# Reading mutations in a nanobody against an ArsR-type protein

The target is an HTH arsR-type domain-containing protein from unclassified Candidatus Peregrinibacteria; the sequence may cover just one domain. The site is mostly helical, mixing nonpolar residues with charged and polar ones.

Target sequence: MLSESHRQFLKTLGNPKRMELMLLLMQRPMTVTELMEKSDMEQSTVSHHLKRLKLCQFVKNKVNGKERIYSVNEETIEPLFRLMNKHVKKYCQRLCCQPS

Starting binder, a 122-residue nanobody: QVQLVETGGGLVQAGGSLRLSCAASGNDFIIIDMGWYRQAPGKQRELVAAIAFNGRLNYADSVQGRFTISRDNAKNAVYLQMNSLTPEDTAVYFCNAQVVEFGPRARGADYWGQGTQVTVSS

Predicted complex (target, then binder):
């Protein structure tokens, strides 16, 4: 049975801006500046969403000089996205990916 | 692996229109950006138009207002509507996709089609 933690996990990914940042970070690790440039989001928006993603360990960061580099949690989140992508490609072209 | 297939090239008179199509196929990938590049004989390959999965657009100055790029994420396809063609648009047009590829680990990868010839006669 799903718990409140599972519901919050899914709500975190359901935000379009957070999903965009996750997909960008799936390409490679990036700084806030790089994420701003590729997403057209302002710094405060990127930082806000990264803070929420880091709180739940969807992403990790490390300091490289004066900048923080963000990367996807490879242990759990990367496999999750692979599985989600397989499901979407197999089933969602005709079924559940329509707007409610 | 991802494979890109272009269609829609050909011969057209100046002032005419063409529509290019490119479809991506393969396993375990998500497309981030798709676009079109072109290369005329003796010239460097140049960006024509690109579109990100979030809809962000980028056009070369030389085609702005004449060409329209669009994307069908369900089909993993990108289209280039080319209007008001001139002989300077004559080139081989290449489809490009920047993807996340899920192998042992997710990685960014860059794929190219074989190209399609567009020839604009005066």
């Amino acid at each position: 049975m799903l718990s409140e933690s599972h519901r919050q996990f899914l709500k975190t990914l359901g935000n379009p801006k957070r999903m965009e940042l996750m997909l960008l970070l799936m390409q490679r690790p990036m700084t806030v500046t790089e994420l701003m440039e590729k997403s057209d989001m302002e710094q405060s928006t990127v930082s806000h969403h990264l803070k929420r993603l880091k709180l739940c360990q969807f992403v990790k960061n490390k300091v490289n000089g004066k900048e923080r580099i963000y990367s996807v949690n490879e242990e759990t989140i990367e496999p999750l996205f692979r599985l989600m992508n397989k499901h979407v490609k197999k089933y969602c072209q005709r079924l559940c990916c329509q707007p409610s | 692996q991802v494979q890109l297939v272009e269609t829609g090239g050909g011969l057209v008179q100046a002032g005419g229109s063409l529509r290019l199509s490119c479809a991506a196929s393969g396993n375990d990938f998500i497309i981030i950006d798709m676009g079109w590049y072109r290369q005329a004989p003796g010239k460097q390959r140049e960006l024509v138009a690109a579109i990100a999965f979030n809809g962000r657009l980028n056009y070369a100055d030389s085609v702005q207002g004449r060409f329209t790029i669009s994307r069908d994420n369900a089909k993993n396809a990108v289209y280039l509507q080319m209007n008001s063609l001139t002989p300077e648009d004559t080139a081989v047009y290449f489809c490009n996709a920047q993807v996340v590829e899920f192998g042992p680990r997710a990685r960014g990868a860059d794929y190219w089609g074989q190209g399609t010839q567009v020839t604009v006669s005066s």

Numbering is sequential along each chain, not by an antibody scheme, and residues are the binder's unless labelled as the target's. Every structure and binding effect here is a computational prediction, not a measurement.

## Step 1: I32Y, V100W and R107Q

I32 in CDR1 rests against target L23 and Q27. In CDR3, V100 lies on target M26 and Q27, which R107 only grazes. Are these three mutations together favourable for binding?

Prediction: Strongly unfavourable, so the starting design remains the running best. No reliable pose emerges. The aromatic rings may crowd the interface, but no single mutation can be blamed.

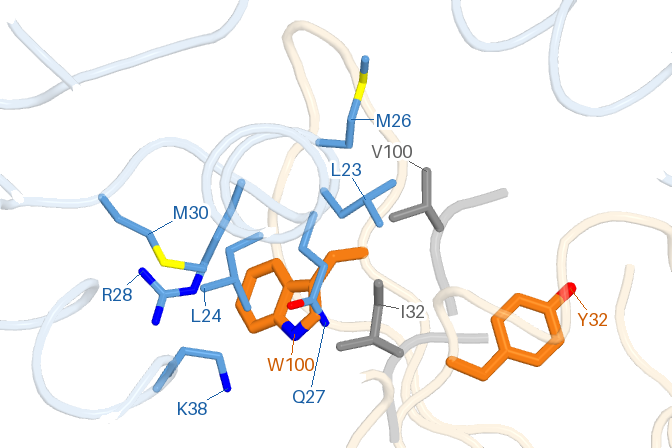
V100W and I32Y overlaid on the earlier pose near target L23, M26 and Q27, with old side chains gray, new ones orange and target residues blue. The close-ups each come from a single predicted structure, whose polar contacts are dashed; the text goes by what most predictions agree on, which may be fewer bonds.

## Step 2: R105H

R105 in CDR3 forms a salt bridge with target E74. Is histidine a downgrade from the running best?

Prediction: No, essentially a lateral move, and it is not kept. H105 leans on target E74, and A106 gains contact with target M26. Packing may make up for the salt bridge.

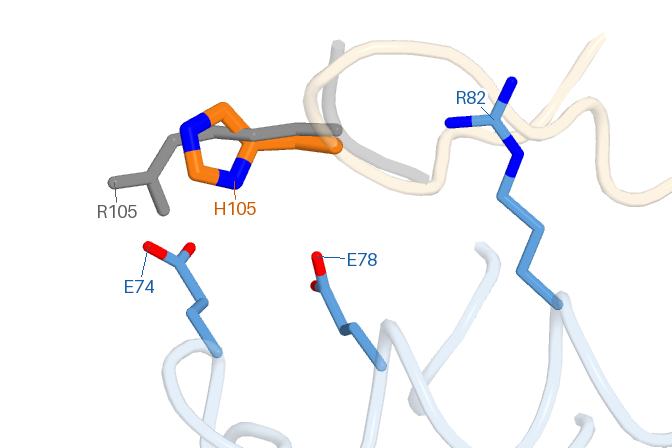
R105H with target E74, E78 and R82.

## Step 3: D28N

D28 in CDR1 brushes target N85 and K86. Is binding diminished with asparagine?

Prediction: Yes, greatly, and D28 stays. The variant has no dependable pose. Such light contacts explain little, though the negative charge may matter beside target R82 and K86.

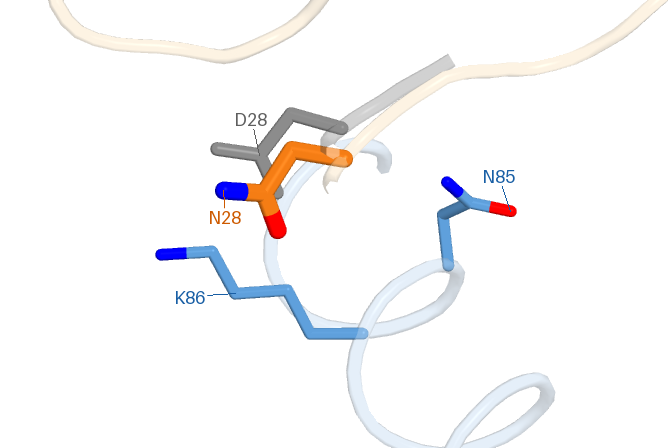
D28N overlaid on the earlier pose beside target N85 and K86.

## Step 4: G108R

G108 in CDR3 makes a backbone-to-backbone hydrogen bond with target Q27. Does arginine help or hurt binding?

Prediction: It hurts badly and is dropped. The model cannot place the binder with confidence. So close an approach of two backbones probably leaves no room for a long side chain.

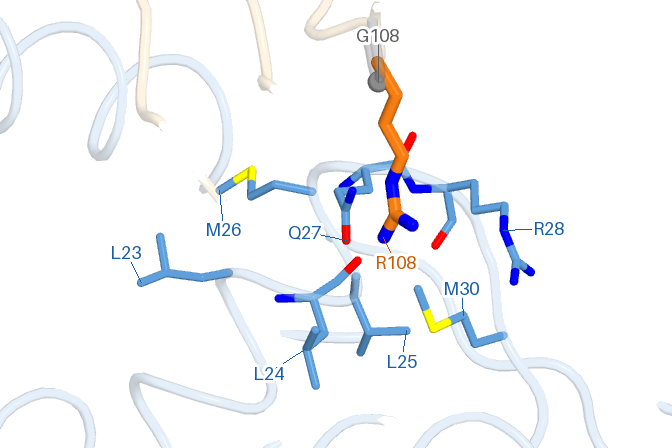
G108R overlaid on the earlier pose near target M26, Q27 and R28.

## Step 5: V100Y

V100 sits against target M26 and Q27. Should tyrosine be considered a downgrade?

Prediction: Yes, a large one, so valine stays. No convincing pose is found, suggesting that the space suits a compact side chain better than a ring.

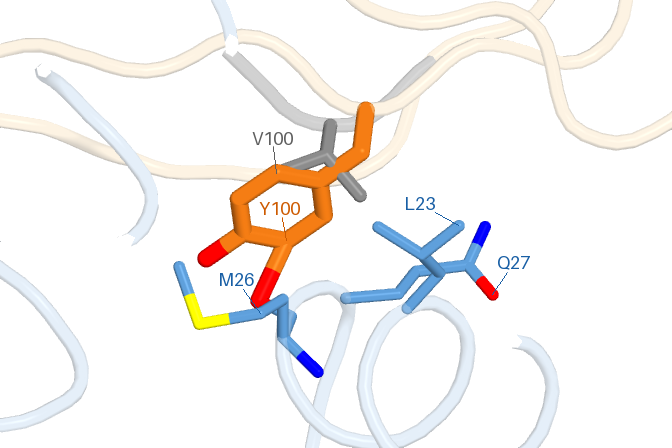
V100Y with target L23, M26 and Q27.

## Step 6: I31P

I31 in CDR1 has no lasting contact with the target. Does proline diminish binding?

Prediction: No, it enhances it, and this variant becomes the running best. P31 makes no steady contact either, but two salt bridges appear: D28 with target R82, and R105 with target E78. Proline restricts the backbone and may hold CDR1 in a helpful shape.

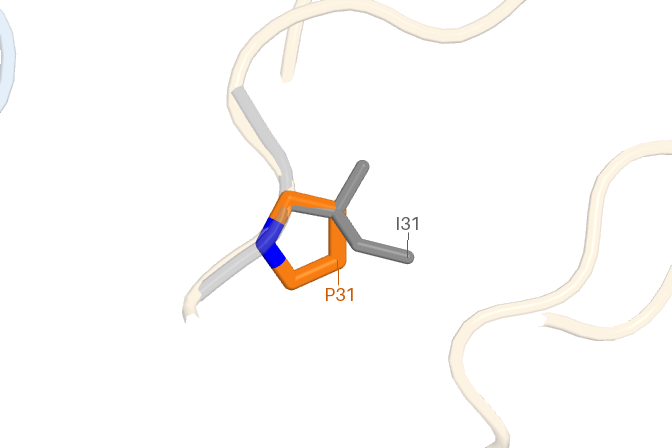
I31P, with no target residue close enough to draw.

## Step 7: F53E

F53 in CDR2 lies against target E20 and L23. Is glutamate favourable or unfavourable?

Prediction: Highly unfavourable, and it is discarded. The pose becomes uncertain. Glutamate likely gives up nonpolar contact with target L23 while being repelled by target E20.

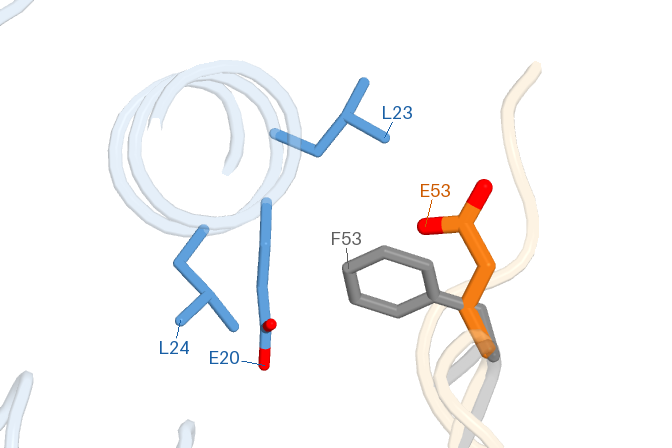
F53E overlaid on the earlier pose beside target E20, L23 and L24.

## Step 8: R56S

R56 in CDR2 hydrogen-bonds to the backbone of target K38 and rests on target D40. Is serine a downgrade?

Prediction: Yes, a severe one, so arginine stays. No reliable pose remains. Serine is probably too short to reach these residues, and it has no charge to complement the aspartate.

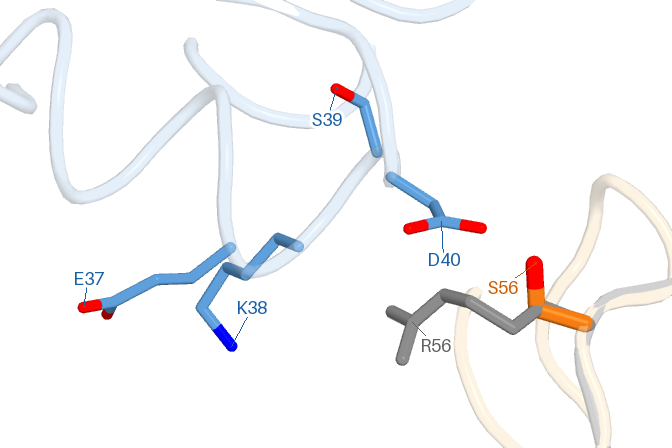
R56S overlaid on the earlier pose near target K38, S39 and D40.

## Step 9: R105G

R105 now lies along target E74 and pairs with target E78. Is binding diminished with glycine?

Prediction: Yes, and the mutation is dropped. G105 scarcely meets target E78, and G103 loses its backbone hydrogen bond to target R82. Since histidine is tolerated in step 2, lost bulk or a floppier loop may matter more than lost charge.

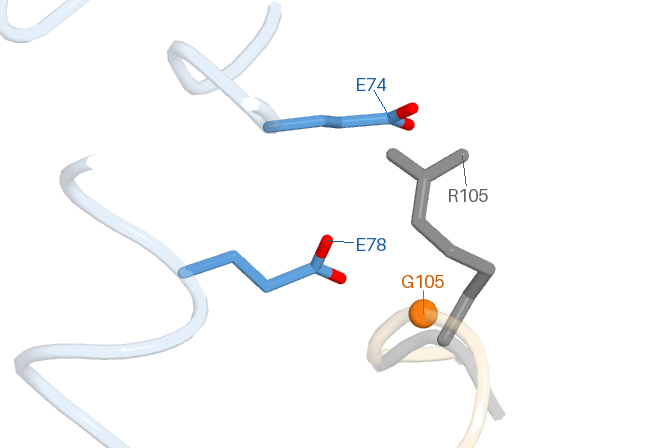
R105G with target E74 and E78.

## Step 10: F102V

F102 in CDR3 nestles against target F81 and R82. Does valine favour binding?

Prediction: No, it is very unfavourable, and F102 stays. The binder has no confident placement. Valine presumably cannot cover the surface that the broad ring does.

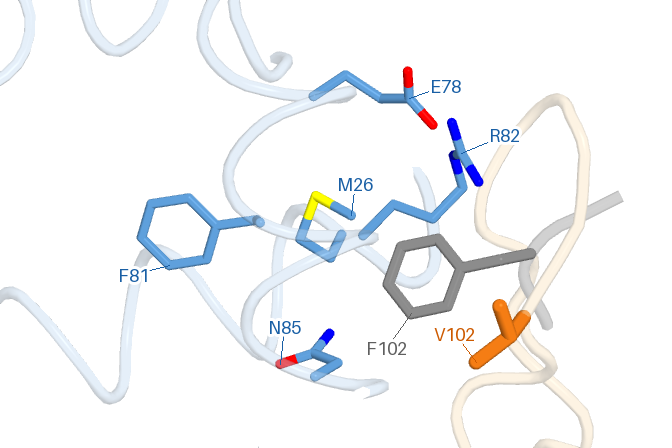
F102V with target M26, E78, F81, R82 and N85.

## Step 11: F53L

F53 contacts target E20 and L23. Is leucine a downgrade from the running best?

Prediction: No, an upgrade, and it is carried forward with I31P. L53 touches target L23 but not target E20, and R56 loses its hydrogen bond to the target K38 backbone. These contacts do not explain the gain, though leucine, unlike glutamate, keeps the position nonpolar.

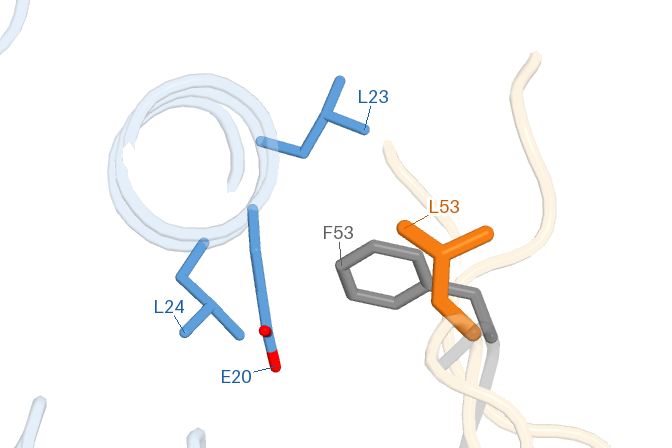
F53L with target E20, L23 and L24.

## Step 12: R107N

R107 only skims target M26 and Q27. Does asparagine weaken binding?

Prediction: Yes, sharply, and it is not kept at this step. No trustworthy pose results. The faint original contacts do not account for so large an effect.

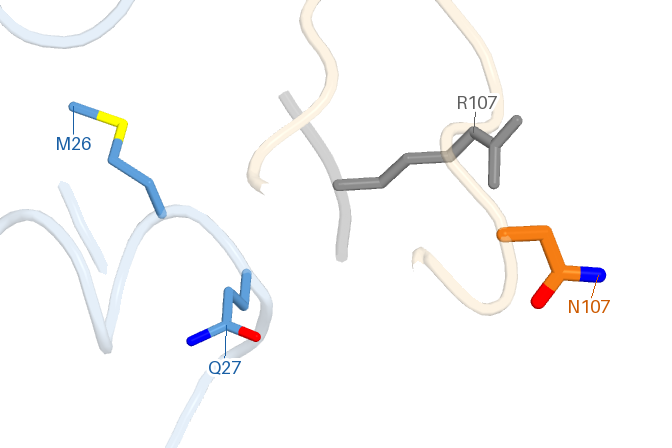
R107N overlaid on the earlier pose beside target M26 and Q27.

## Step 13: D28E

D28 forms a salt bridge with target R82. Is the longer glutamate favourable or unfavourable?

Prediction: Unfavourable, so aspartate stays. E28 keeps the bridge and also presses against target R82. D33 pairs with target K38 and F102 reaches target N85, but R105 loses its bridge to target E78. Together with step 3, this suggests that both charge and length matter.

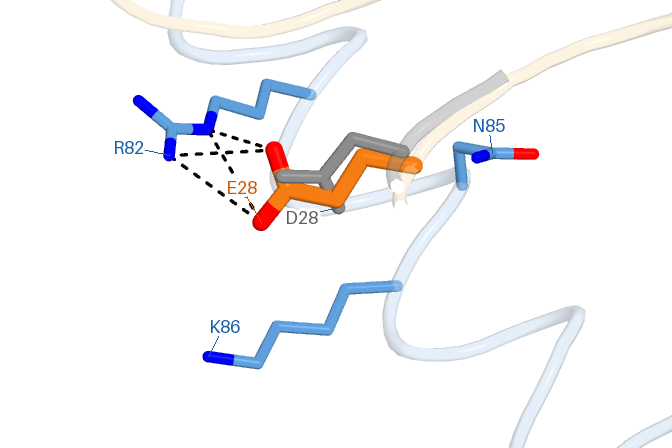
D28E with target R82, N85 and K86.

## Step 14: Q98E

Q98 in CDR3 lightly touches target K38. Should glutamate count as a downgrade?

Prediction: Yes, a large one, and it is dropped. E98 and D33 both form salt bridges with target K38, and R56 regains its hydrogen bond to that residue's backbone, while R105 loses its bridge to target E78. Two acids crowding one lysine may be costly, but the contacts leave the size of the loss unexplained.

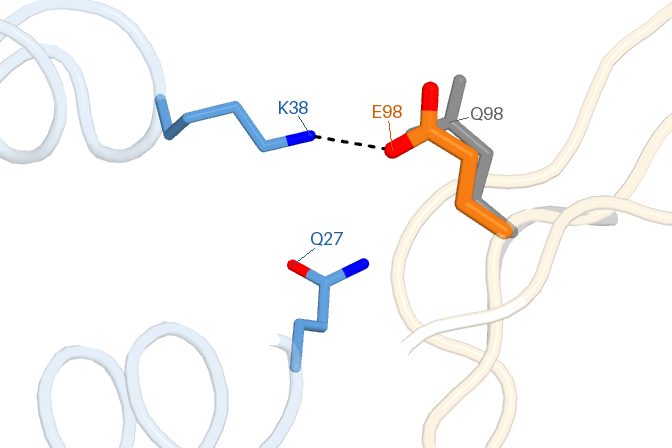
Q98E with target Q27 and K38.

## Step 15: V100L

V100 still rests on target M26 and Q27. Is binding diminished with leucine?

Prediction: Yes, so valine stays. L100 keeps both contacts, and D33, F102 and A106 gain contacts with target K38, N85 and M26, respectively. However, L53 leaves target L23, and the D28 and R105 salt bridges disappear. Even slightly more bulk may shift the binder, consistent with the larger penalty for tyrosine.

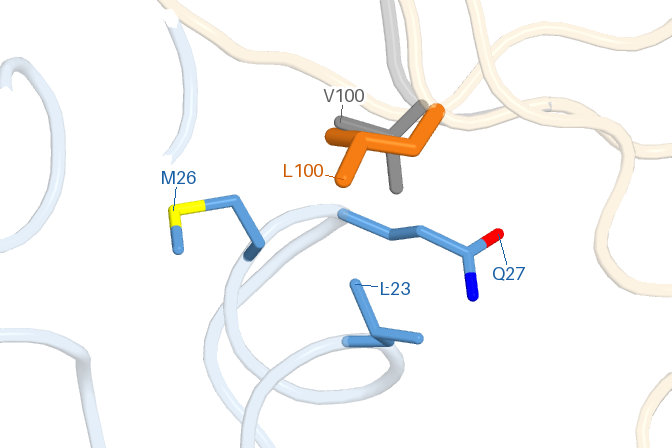
V100L with target L23, M26 and Q27.

## Step 16: A52Y, P104R and R107N

A52 in CDR2 makes no steady target contact. In CDR3, P104 grazes target R82, and R107 grazes target M26 and Q27. Is the combination favourable or unfavourable?

Prediction: Favourable, and all three mutations join the running best. Y52 and R104 have no persistent target contact, and N107 touches the same residues as lightly as before. L53 adds contacts with target E20 and L24, while N54 loses its hydrogen bond to target E20.

The loops may have settled differently, but no one mutation can take the credit. R107N alone fares very poorly in step 12, so its effect seems to depend on the surrounding sequence.

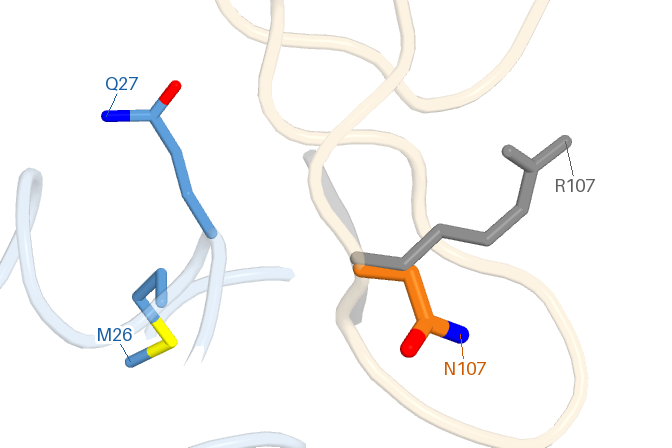
R107N with target M26 and Q27.

## Step 17: R105H

R105 lies against target E74 and forms a salt bridge with target E78. Is histidine a downgrade in this background?

Prediction: No, about level, and arginine is retained. H105 makes only slight contact with target E78, so the salt bridge again appears dispensable.

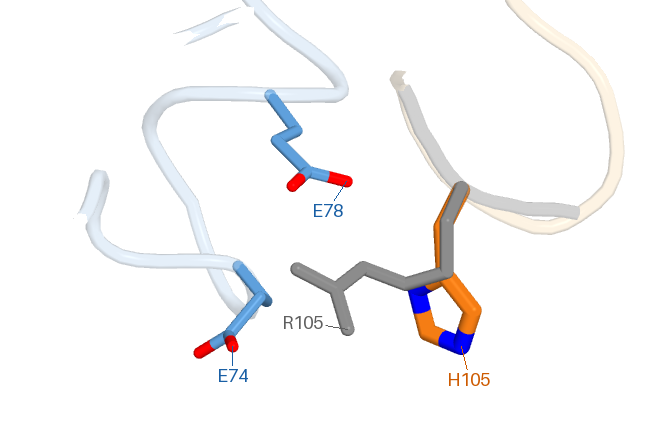
R105H with target E74 and E78.

## The resulting design

The best design overall comes from step 16 and carries I31P, A52Y, F53L, P104R and R107N. It is predicted to bind far better than the start, with moderate confidence in the modelled interface.

Final sequence: QVQLVETGGGLVQAGGSLRLSCAASGNDFIPIDMGWYRQAPGKQRELVAAIYLNGRLNYADSVQGRFTISRDNAKNAVYLQMNSLTPEDTAVYFCNAQVVEFGRRANGADYWGQGTQVTVSS

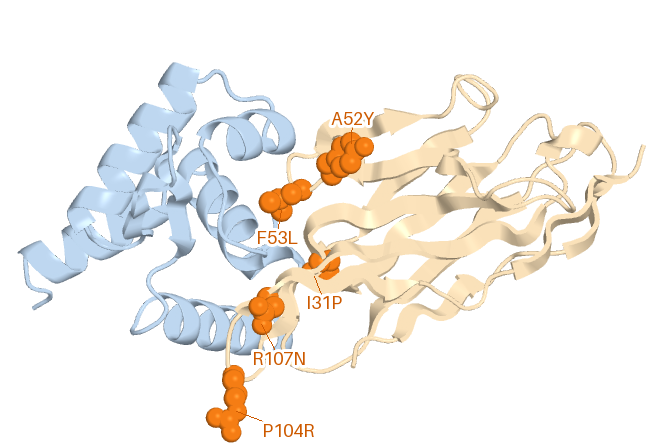
The whole final complex, with the target pale blue, the binder pale orange and side chains that differ from the start as orange spheres.

## What this target wants from a binder

The predictions favour nonpolar side chains of well-matched size: leucine at 53 on target E20, L23 and L24, compact valine at 100 on target M26 and Q27, and phenylalanine at 102 on target F81 and R82.

Around these, they favour aspartate at 28 facing target R82 and arginine at 56 facing target D40. Position 105, by target E74 and E78, accepts arginine or histidine. Glycine at 108 suits the backbone hydrogen bond to target Q27, and the backbones of G26, F29, G103 and A106 bond to target K89, N85, R82 and E78, respectively. Away from direct contact, proline is favoured at 31, while Y52, R104 and N107 are supported only as a set.

The predictions argue against glutamate at 53 or 98, asparagine or glutamate at 28, more bulk at 100 or 108, much smaller side chains at 56, 102 or 105, and R107N on its own. An added salt bridge is not enough to improve predicted binding when other contacts give way.